A methionine, the first of three in a row along one β-strand, stood out in the binding site of the BsuPI-related putative proteinase inhibitor from Alkaliphilus. Side chains from a strand, a loop and two helices of a 65-residue minibinder converged on it. All structures and binding effects described here were computed predictions, not measurements.

The target sequence was: MKLVGGYEKESNGIEINFQLENMLNNSVSLTFPSGQQYEIYIVNDGGEEVYRYSEDRFFTMAMMMKQLEPGERLSWKEVWNYTNKAGQKLTNGQYKVYVELKAMADDPGIVSRSNLQLTLELNI

The starting binder was: SKDRIVELSPGAHGLLAWMFDRADEEGAEERFRERLAKLSDEDREELLRYAPMFPRPFAEYLREQ

This is the structural model for those sequences.
Amino acid sequence: MKLVGGYEKESNGIEINFQLENMLNNSVSLTFPSGQQYEIYIVNDGGEEVYRYSEDRFFTMAMMMKQLEPGERLSWKEVWNYTNKAGQKLTNGQYKVYVELKAMADDPGIVSRSNLQLTLELNI
Amino acid sequence: SKDRIVELSPGAHGLLAWMFDRADEEGAEERFRERLAKLSDEDREELLRYAPMFPRPFAEYLREQ
């Protein structure tokens, strides 16, 4: 199982899409400790974090357990509007987009934490 | 698909979320045990019901209570 995805550039931002498919021949159980199913953060080439998905959001304290059958897929979309935490519109530059599922698998020997993570290279 | 939603008390949820974020850090097991000892009996019992979903060393610490 491996988190995969990409983005589509738009004039005022990007649409980030990512998905997880169970490529194994057995069911995998995922546990999301809260209503936050994923995190996205974006870092400029100087190492400064310019965006974090969770920063201005609230999530339920409800734990969610999902069972993925072989071939079953989960999919997500999120938008970033090129705006840093100070509200400034970012211009040309190189960025890394980090996507993490906020989940645990019931068999960490089959699904490692790195399989639930994705890094995208973005040039504005 | 077989989705289940479980609402946890704030104390139980706080420790679950903490463990998720820090399970692979050095010293995490010792710190988990310290935090577990500070929970109320009710919160510990609540987490114990979900022990099979925890990584092995943490699940065993829950069962020791």
């Amino acid at each position: 199982m491996k988190l995969v995805g990409g983005y589509e550039k738009e004039s005022n931002g990007i649409e980030i899409n990512f998905q997880l498919e169970n490529m194994l021949n057995n069911s995998v159980s995922l546990t999301f400790p809260s209503g936050q199913q994923y995190e996205i953060y974006i870092v400029n080439d100087g190492g400064e974090e310019v965006y974090r998905y969770s920063e201005d959001r609230f999530f339920t304290m409800a734990m969610m357990m999902k069972q993925l059958e072989p071939g079953e897929r989960l999919s997500w979309k999120e938008v970033w509007n090129y705006t840093n935490k100070a509200g400034q519109k970012l211009t040309n530059g190189q960025y890394k987009v980090y996507v993490e599922l906020k989940a645990m698998a019931d068999d960490p020997g089959i699904v490692s934490r790195s399989n639930l993570q994705l890094t995208l290279e973005l040039n504005i | 698909s077989k989705d289940r939603i479980v609402e946890l008390s704030p104390g139980a949820h706080g420790l679950l979320a903490w463990m998720f974020d820090r399970a692979d850090e050095e010293g995490a097991e010792e710190r988990f045990r310290e935090r577990l000892a500070k929970l109320s009996d009710e919160d510990r019992e609540e987490l114990l019901r979900y022990a099979p979903m925890f990584p092995r060393p943490f699940a065993e610490y829950l069962r020791e209570q």

The binder's first strand paired with the target strand carrying this methionine, Met63, while its first helix lay across target Pro33 and Lys102 to Met104. Each design was made from, and compared with, the best so far, called the parent.

The first design, I5V+L16N+F20W, altered Ile5, which touched target Met64; Leu16, against target Pro33 and Met63; and Phe20, between target Pro33 and the Lys102 loop. What it produced was far weaker predicted binding. No reliable complex emerged; a polar asparagine in a hydrophobic contact and an oversized tryptophan were both plausible causes.

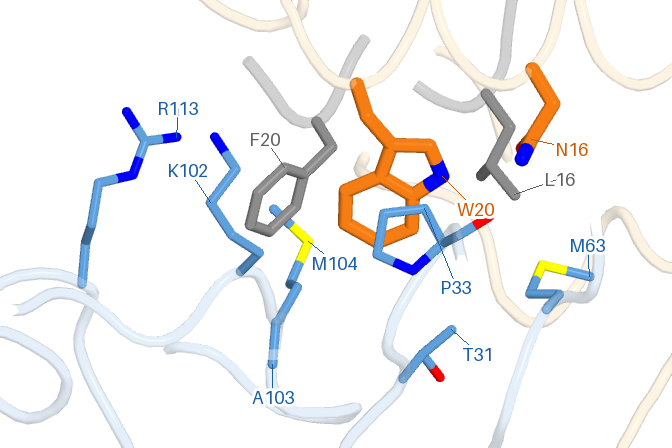
F20W and L16N near target Pro33, Met63 and Met104, with old side chains gray, new ones orange and target residues blue. Dashes in these pictures mark polar contacts in a single prediction; the text follows the consensus of the predictions, so the two can differ.

P10R+F20V changed Phe20 together with Pro10, which grazed target Met61. With these mutations, the modelled association seemed to hold. Arg10 rested against Met61 and Val20 kept the phenylalanine's contacts, but the parent was retained.

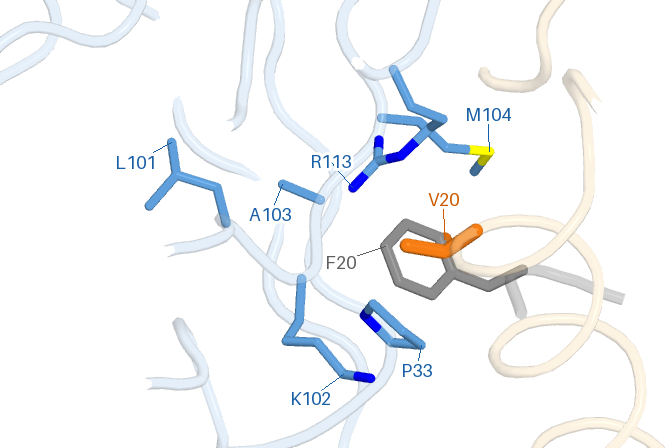
F20V beside target Pro33, Lys102 and Met104.

H13P+F20A+M53E replaced Phe20, His13, which hydrogen-bonded to the backbone of target Pro33, and Met53, which met target Thr31, Met63 and Met65. The combination sharply reduced predicted binding and left no dependable pose. Proline may have distorted the helix, alanine underfilled its site, or glutamate brought charge among methionines.

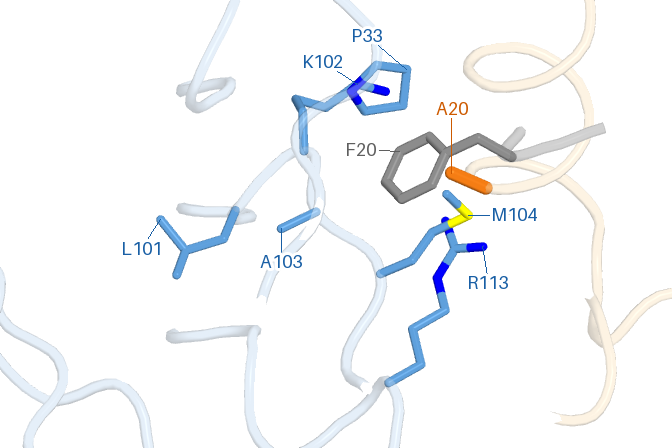
F20A with target Pro33, Ala103 and Met104.

D3N neutralised Asp3, which formed a salt bridge with target Lys66. The result was essentially unaltered predicted binding, and the parent stayed. Asn3 still lay against the lysine, suggesting that the charge pair contributed little.

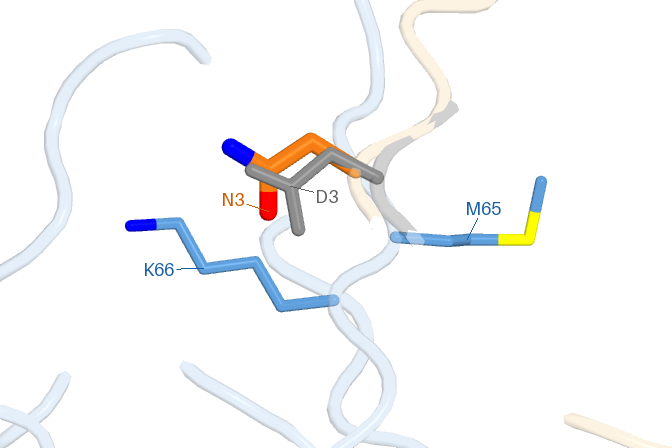
D3N next to target Met65 and Lys66.

F20V alone removed the aromatic ring from between target Pro33 and the Lys102 loop. The modelled association seemed to improve, and this design became the parent. Val20 preserved those contacts and a backbone hydrogen bond to target Arg113, while binder His13, Leu16 and Asp24 gained contacts with target Pro33, Met104 and Arg113, respectively. The smaller side chain probably let the helix settle closer, a benefit that P10R had apparently offset.

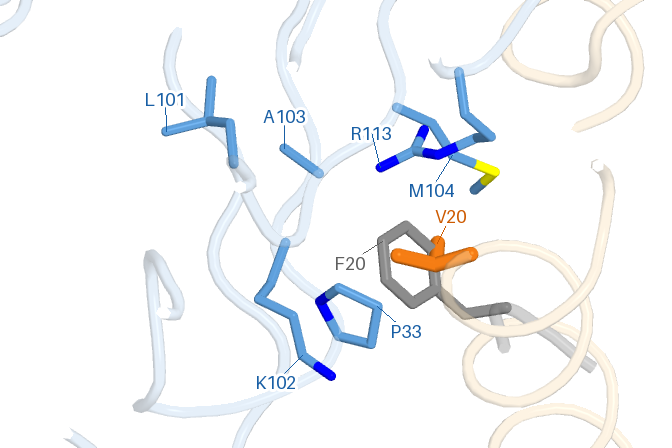
F20V among target Pro33, Lys102, Met104 and Arg113.

V20P replaced that valine, with its contacts around target Pro33 and Met104. In this binder, it greatly reduced predicted binding. No credible complex remained, probably because proline, lacking an amide hydrogen, disrupted the helix.

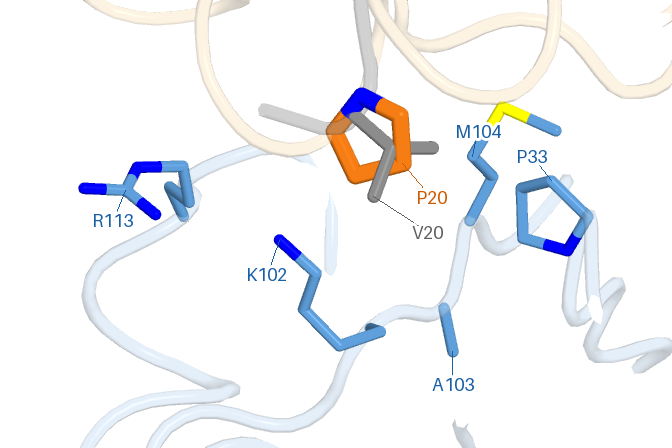
V20P facing target Pro33 and Met104.

S1N+K2V+R4D changed Ser1, Lys2 and Arg4, whose backbones bonded to target Glu72, Gln67 and Met65, respectively. What it produced was weaker computed binding. The strands stayed paired, but Asn1 made no lasting contact. Losing positive charge near the acidic Glu72 may also have mattered.

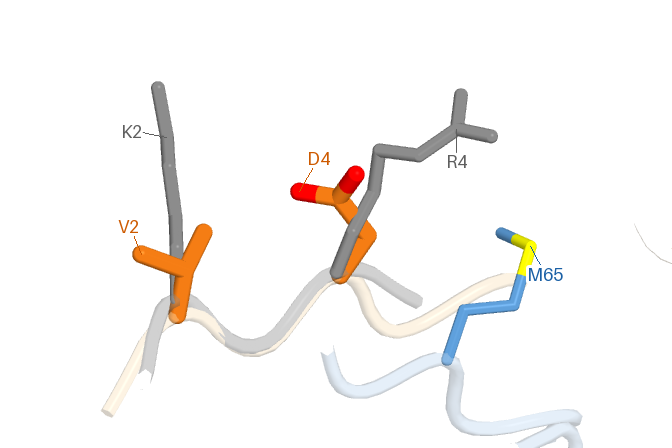
R4D and K2V with target Met65.

A17V+M19A+A23L altered Ala17, Met19 and Ala23, which touched target Pro33, Met104 and Arg113, respectively. The predicted association seemed to deteriorate. Val17 only skimmed the target, Ala19 lost contact, Leu23 shifted to Met104, and binder Tyr50 left target Met63 and Met65. New contacts elsewhere apparently failed to compensate.

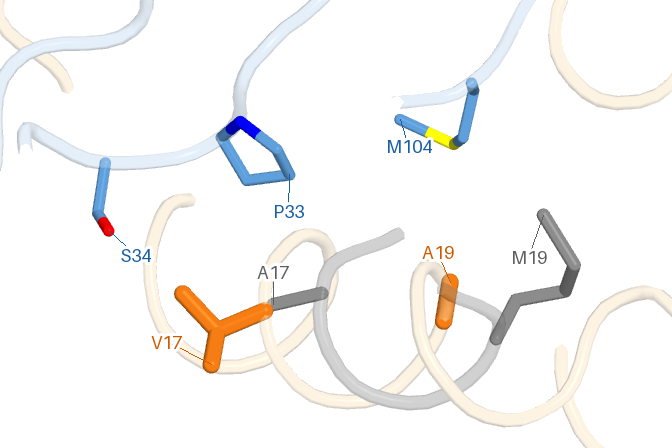
A17V and M19A near target Pro33, Ser34 and Met104.

H13Q+A17E+R22N replaced His13, hydrogen-bonded to the backbones of target Pro33 and Met61; Ala17, against Pro33; and Arg22, which had no stable partner. These mutations strongly boosted predicted binding and were carried forward. Gln13 kept the bond to Pro33 and still touched Met61, Glu17 lay against Pro33, and Asn22 remained unengaged. The contacts did not explain the gain, and no single mutation could be credited.

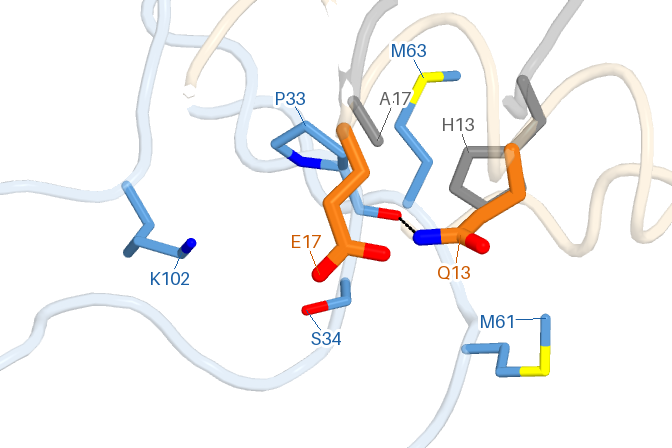
H13Q and A17E beside target Pro33 and Met61.

A23E placed an acid where Ala23 touched target Arg113. It yielded about the same predicted binding and was not adopted. Glu23 formed a salt bridge with the arginine, whose benefit was perhaps cancelled by the cost of desolvating both charges.

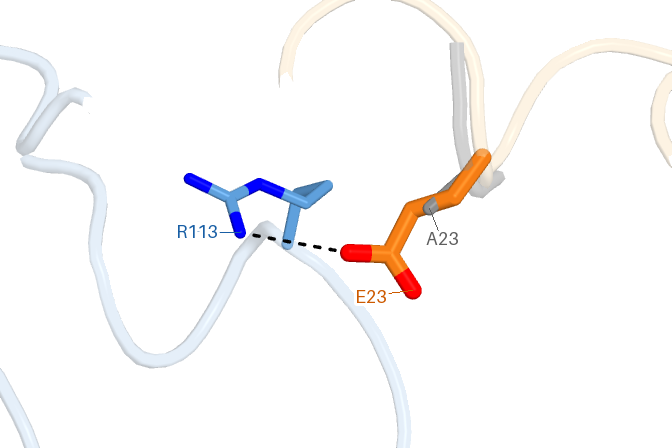
A23E opposite target Arg113.

M19Y+A23E combined that mutation with replacement of Met19, which rested on target Met104. The modelled association seemed to improve, giving a new parent. Tyr19 kept the Met104 contact, the salt bridge formed again, and binder Pro55 and Phe58 reached target Asp106 and Met104, respectively. Since A23E alone was neutral, tyrosine probably made the difference, alone or with the glutamate, by enclosing Met104 more fully.

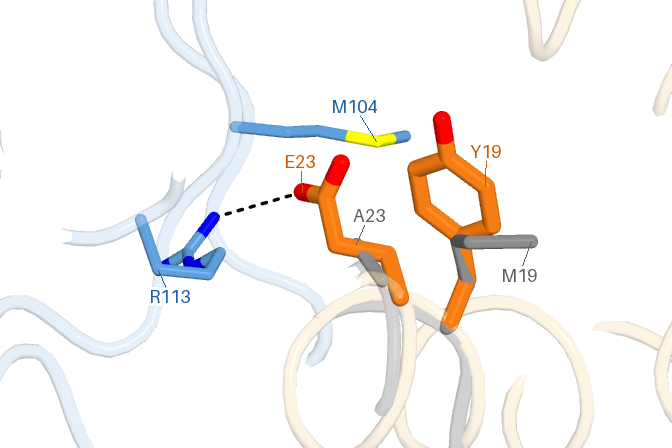
A23E and M19Y with target Arg113 and Met104.

E17L exchanged Glu17, now only brushing target Pro33 and Met61, for a hydrophobic residue. It reduced predicted binding. Leu17 sat more firmly on Pro33, but binder Phe58 lost target Met104. A polar side chain may better suit this marginal position.

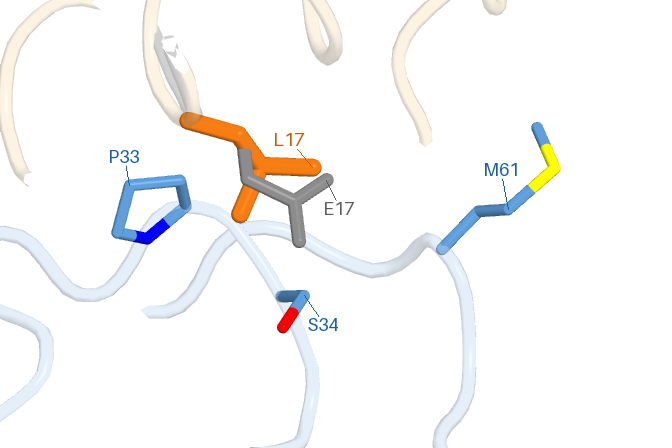
E17L near target Pro33, Ser34 and Met61.

E23P+P52A+F58Y changed Glu23, paired with target Arg113; Pro52, glancing off target Asp106; and Phe58, against target Met104. What followed was much weaker predicted binding. Neither Pro23 nor Tyr58 held the target, and binder Leu16 and Phe54 both lost target Met63, suggesting that the disturbance spread to the centre of the interface.

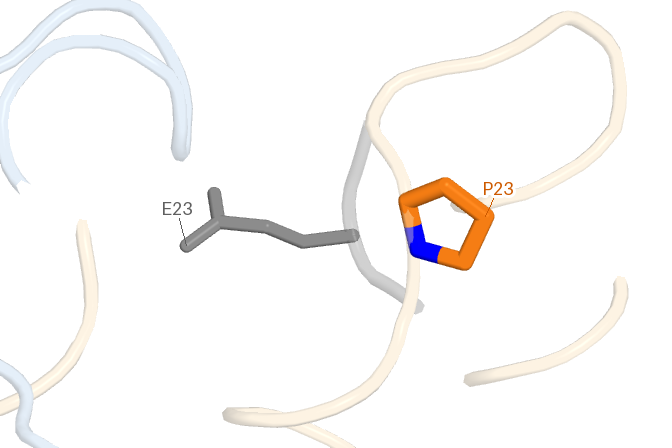
E23P, with the old binder laid onto the new pose and no target residue close enough to draw.

R4Y+V6L altered Arg4 and Val6, whose backbones paired with target Met65 and Met63. With both mutations, the computed association seemed to worsen. The pairing survived and Tyr4 lay across target Met65 and Gln67, but binder Tyr50 lost both methionines. The bulkier strand may have crowded it out.

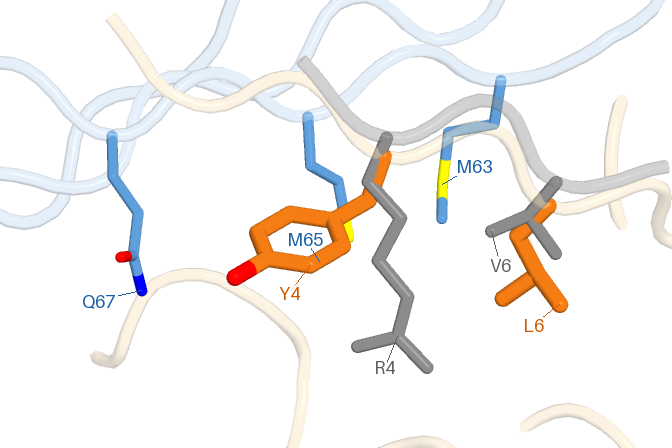
R4Y and V6L along target Met63, Met65 and Gln67.

Y19G+P55E replaced Tyr19, on target Met104, and Pro55, which spanned target Met104 to Asp106. The pair severely reduced predicted binding. Gly19 made no stable contact, Glu55 touched only Asp106, and binder Val20 lost its bond to target Arg113. Likely causes included lost packing, a helix loosened by glycine, and repulsion between the acids.

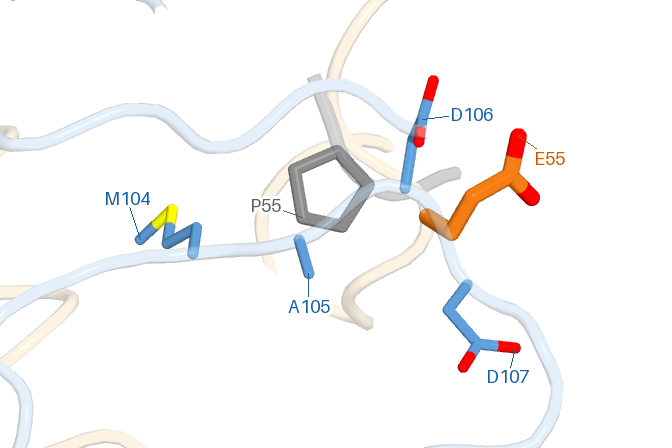
P55E beside target Met104, Ala105 and Asp106.

V6I+E23Y+Y50H changed Val6, on target Met63; Glu23, bridged to target Arg113; and Tyr50, on target Met63 and Met65. It produced weaker modelled binding. Ile6 kept its contacts, Tyr23 touched Arg113 without a salt bridge, and His50 disengaged. Reduced cover of the methionines plausibly contributed.

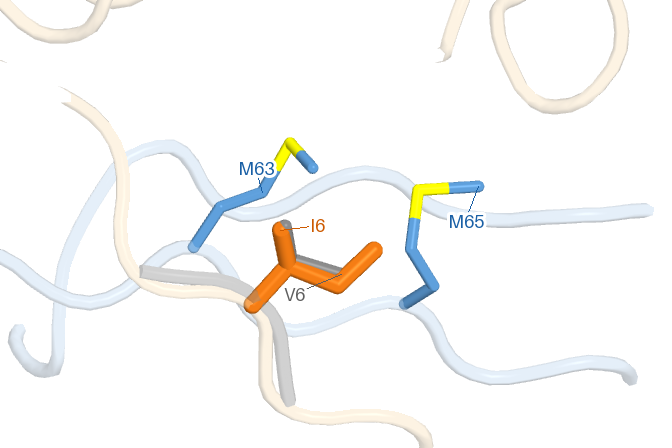
V6I against target Met63 and Met65.

S1T+R4Y altered Ser1, hydrogen-bonded to target Glu72, and Arg4, paired with target Met65. The predicted association seemed to deteriorate. Thr1 touched target Leu68 but kept only its backbone bond to Glu72, while Tyr4 leaned on Met65. The added packing perhaps did not repay the lost hydrogen bond and positive charge.

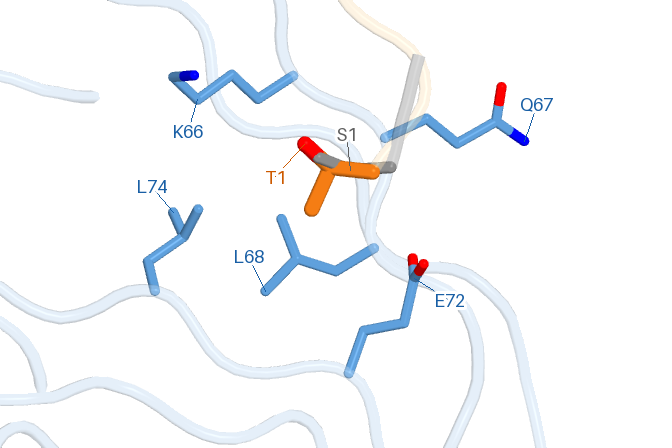
S1T near target Leu68 and Glu72.

The best design overall was the one obtained with M19Y+A23E. It carried H13Q+A17E+M19Y+F20V+R22N+A23E, had a confidently modelled interface, and was predicted to bind far better than the starting binder.

Its sequence was: SKDRIVELSPGAQGLLEWYVDNEDEEGAEERFRERLAKLSDEDREELLRYAPMFPRPFAEYLREQ

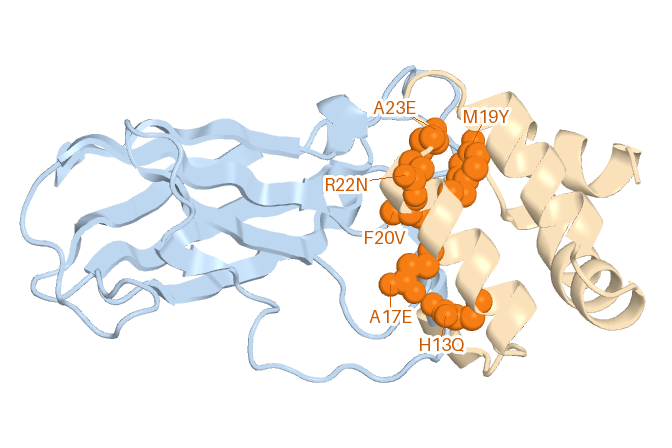
The final complex, with the target pale blue, the binder pale orange and side chains that differ from the start as orange spheres.

For this target, the predictions favoured a binder that paired residues 2 to 6 with the methionine-rich strand and covered two hydrophobic patches. Binder Val6, Leu8, Leu16, Tyr50, Met53 and Phe54 lay over target Met63 and Met65, while binder Tyr19, Val20, Pro55 and Phe58 surrounded target Met104. The preferred binder had a compact hydrophobic residue at position 20, an aromatic one at 19, and polar residues at 13, 17 and 22, whose benefit appeared as a group. Salt bridges from positions 3 and 23 counted for little on their own. The predictions disfavoured proline in the first helix and leucine at 17. On the less certain evidence of combined mutations, they also argued against replacing binder Arg4 and against putting polar or very small residues over the target's methionines.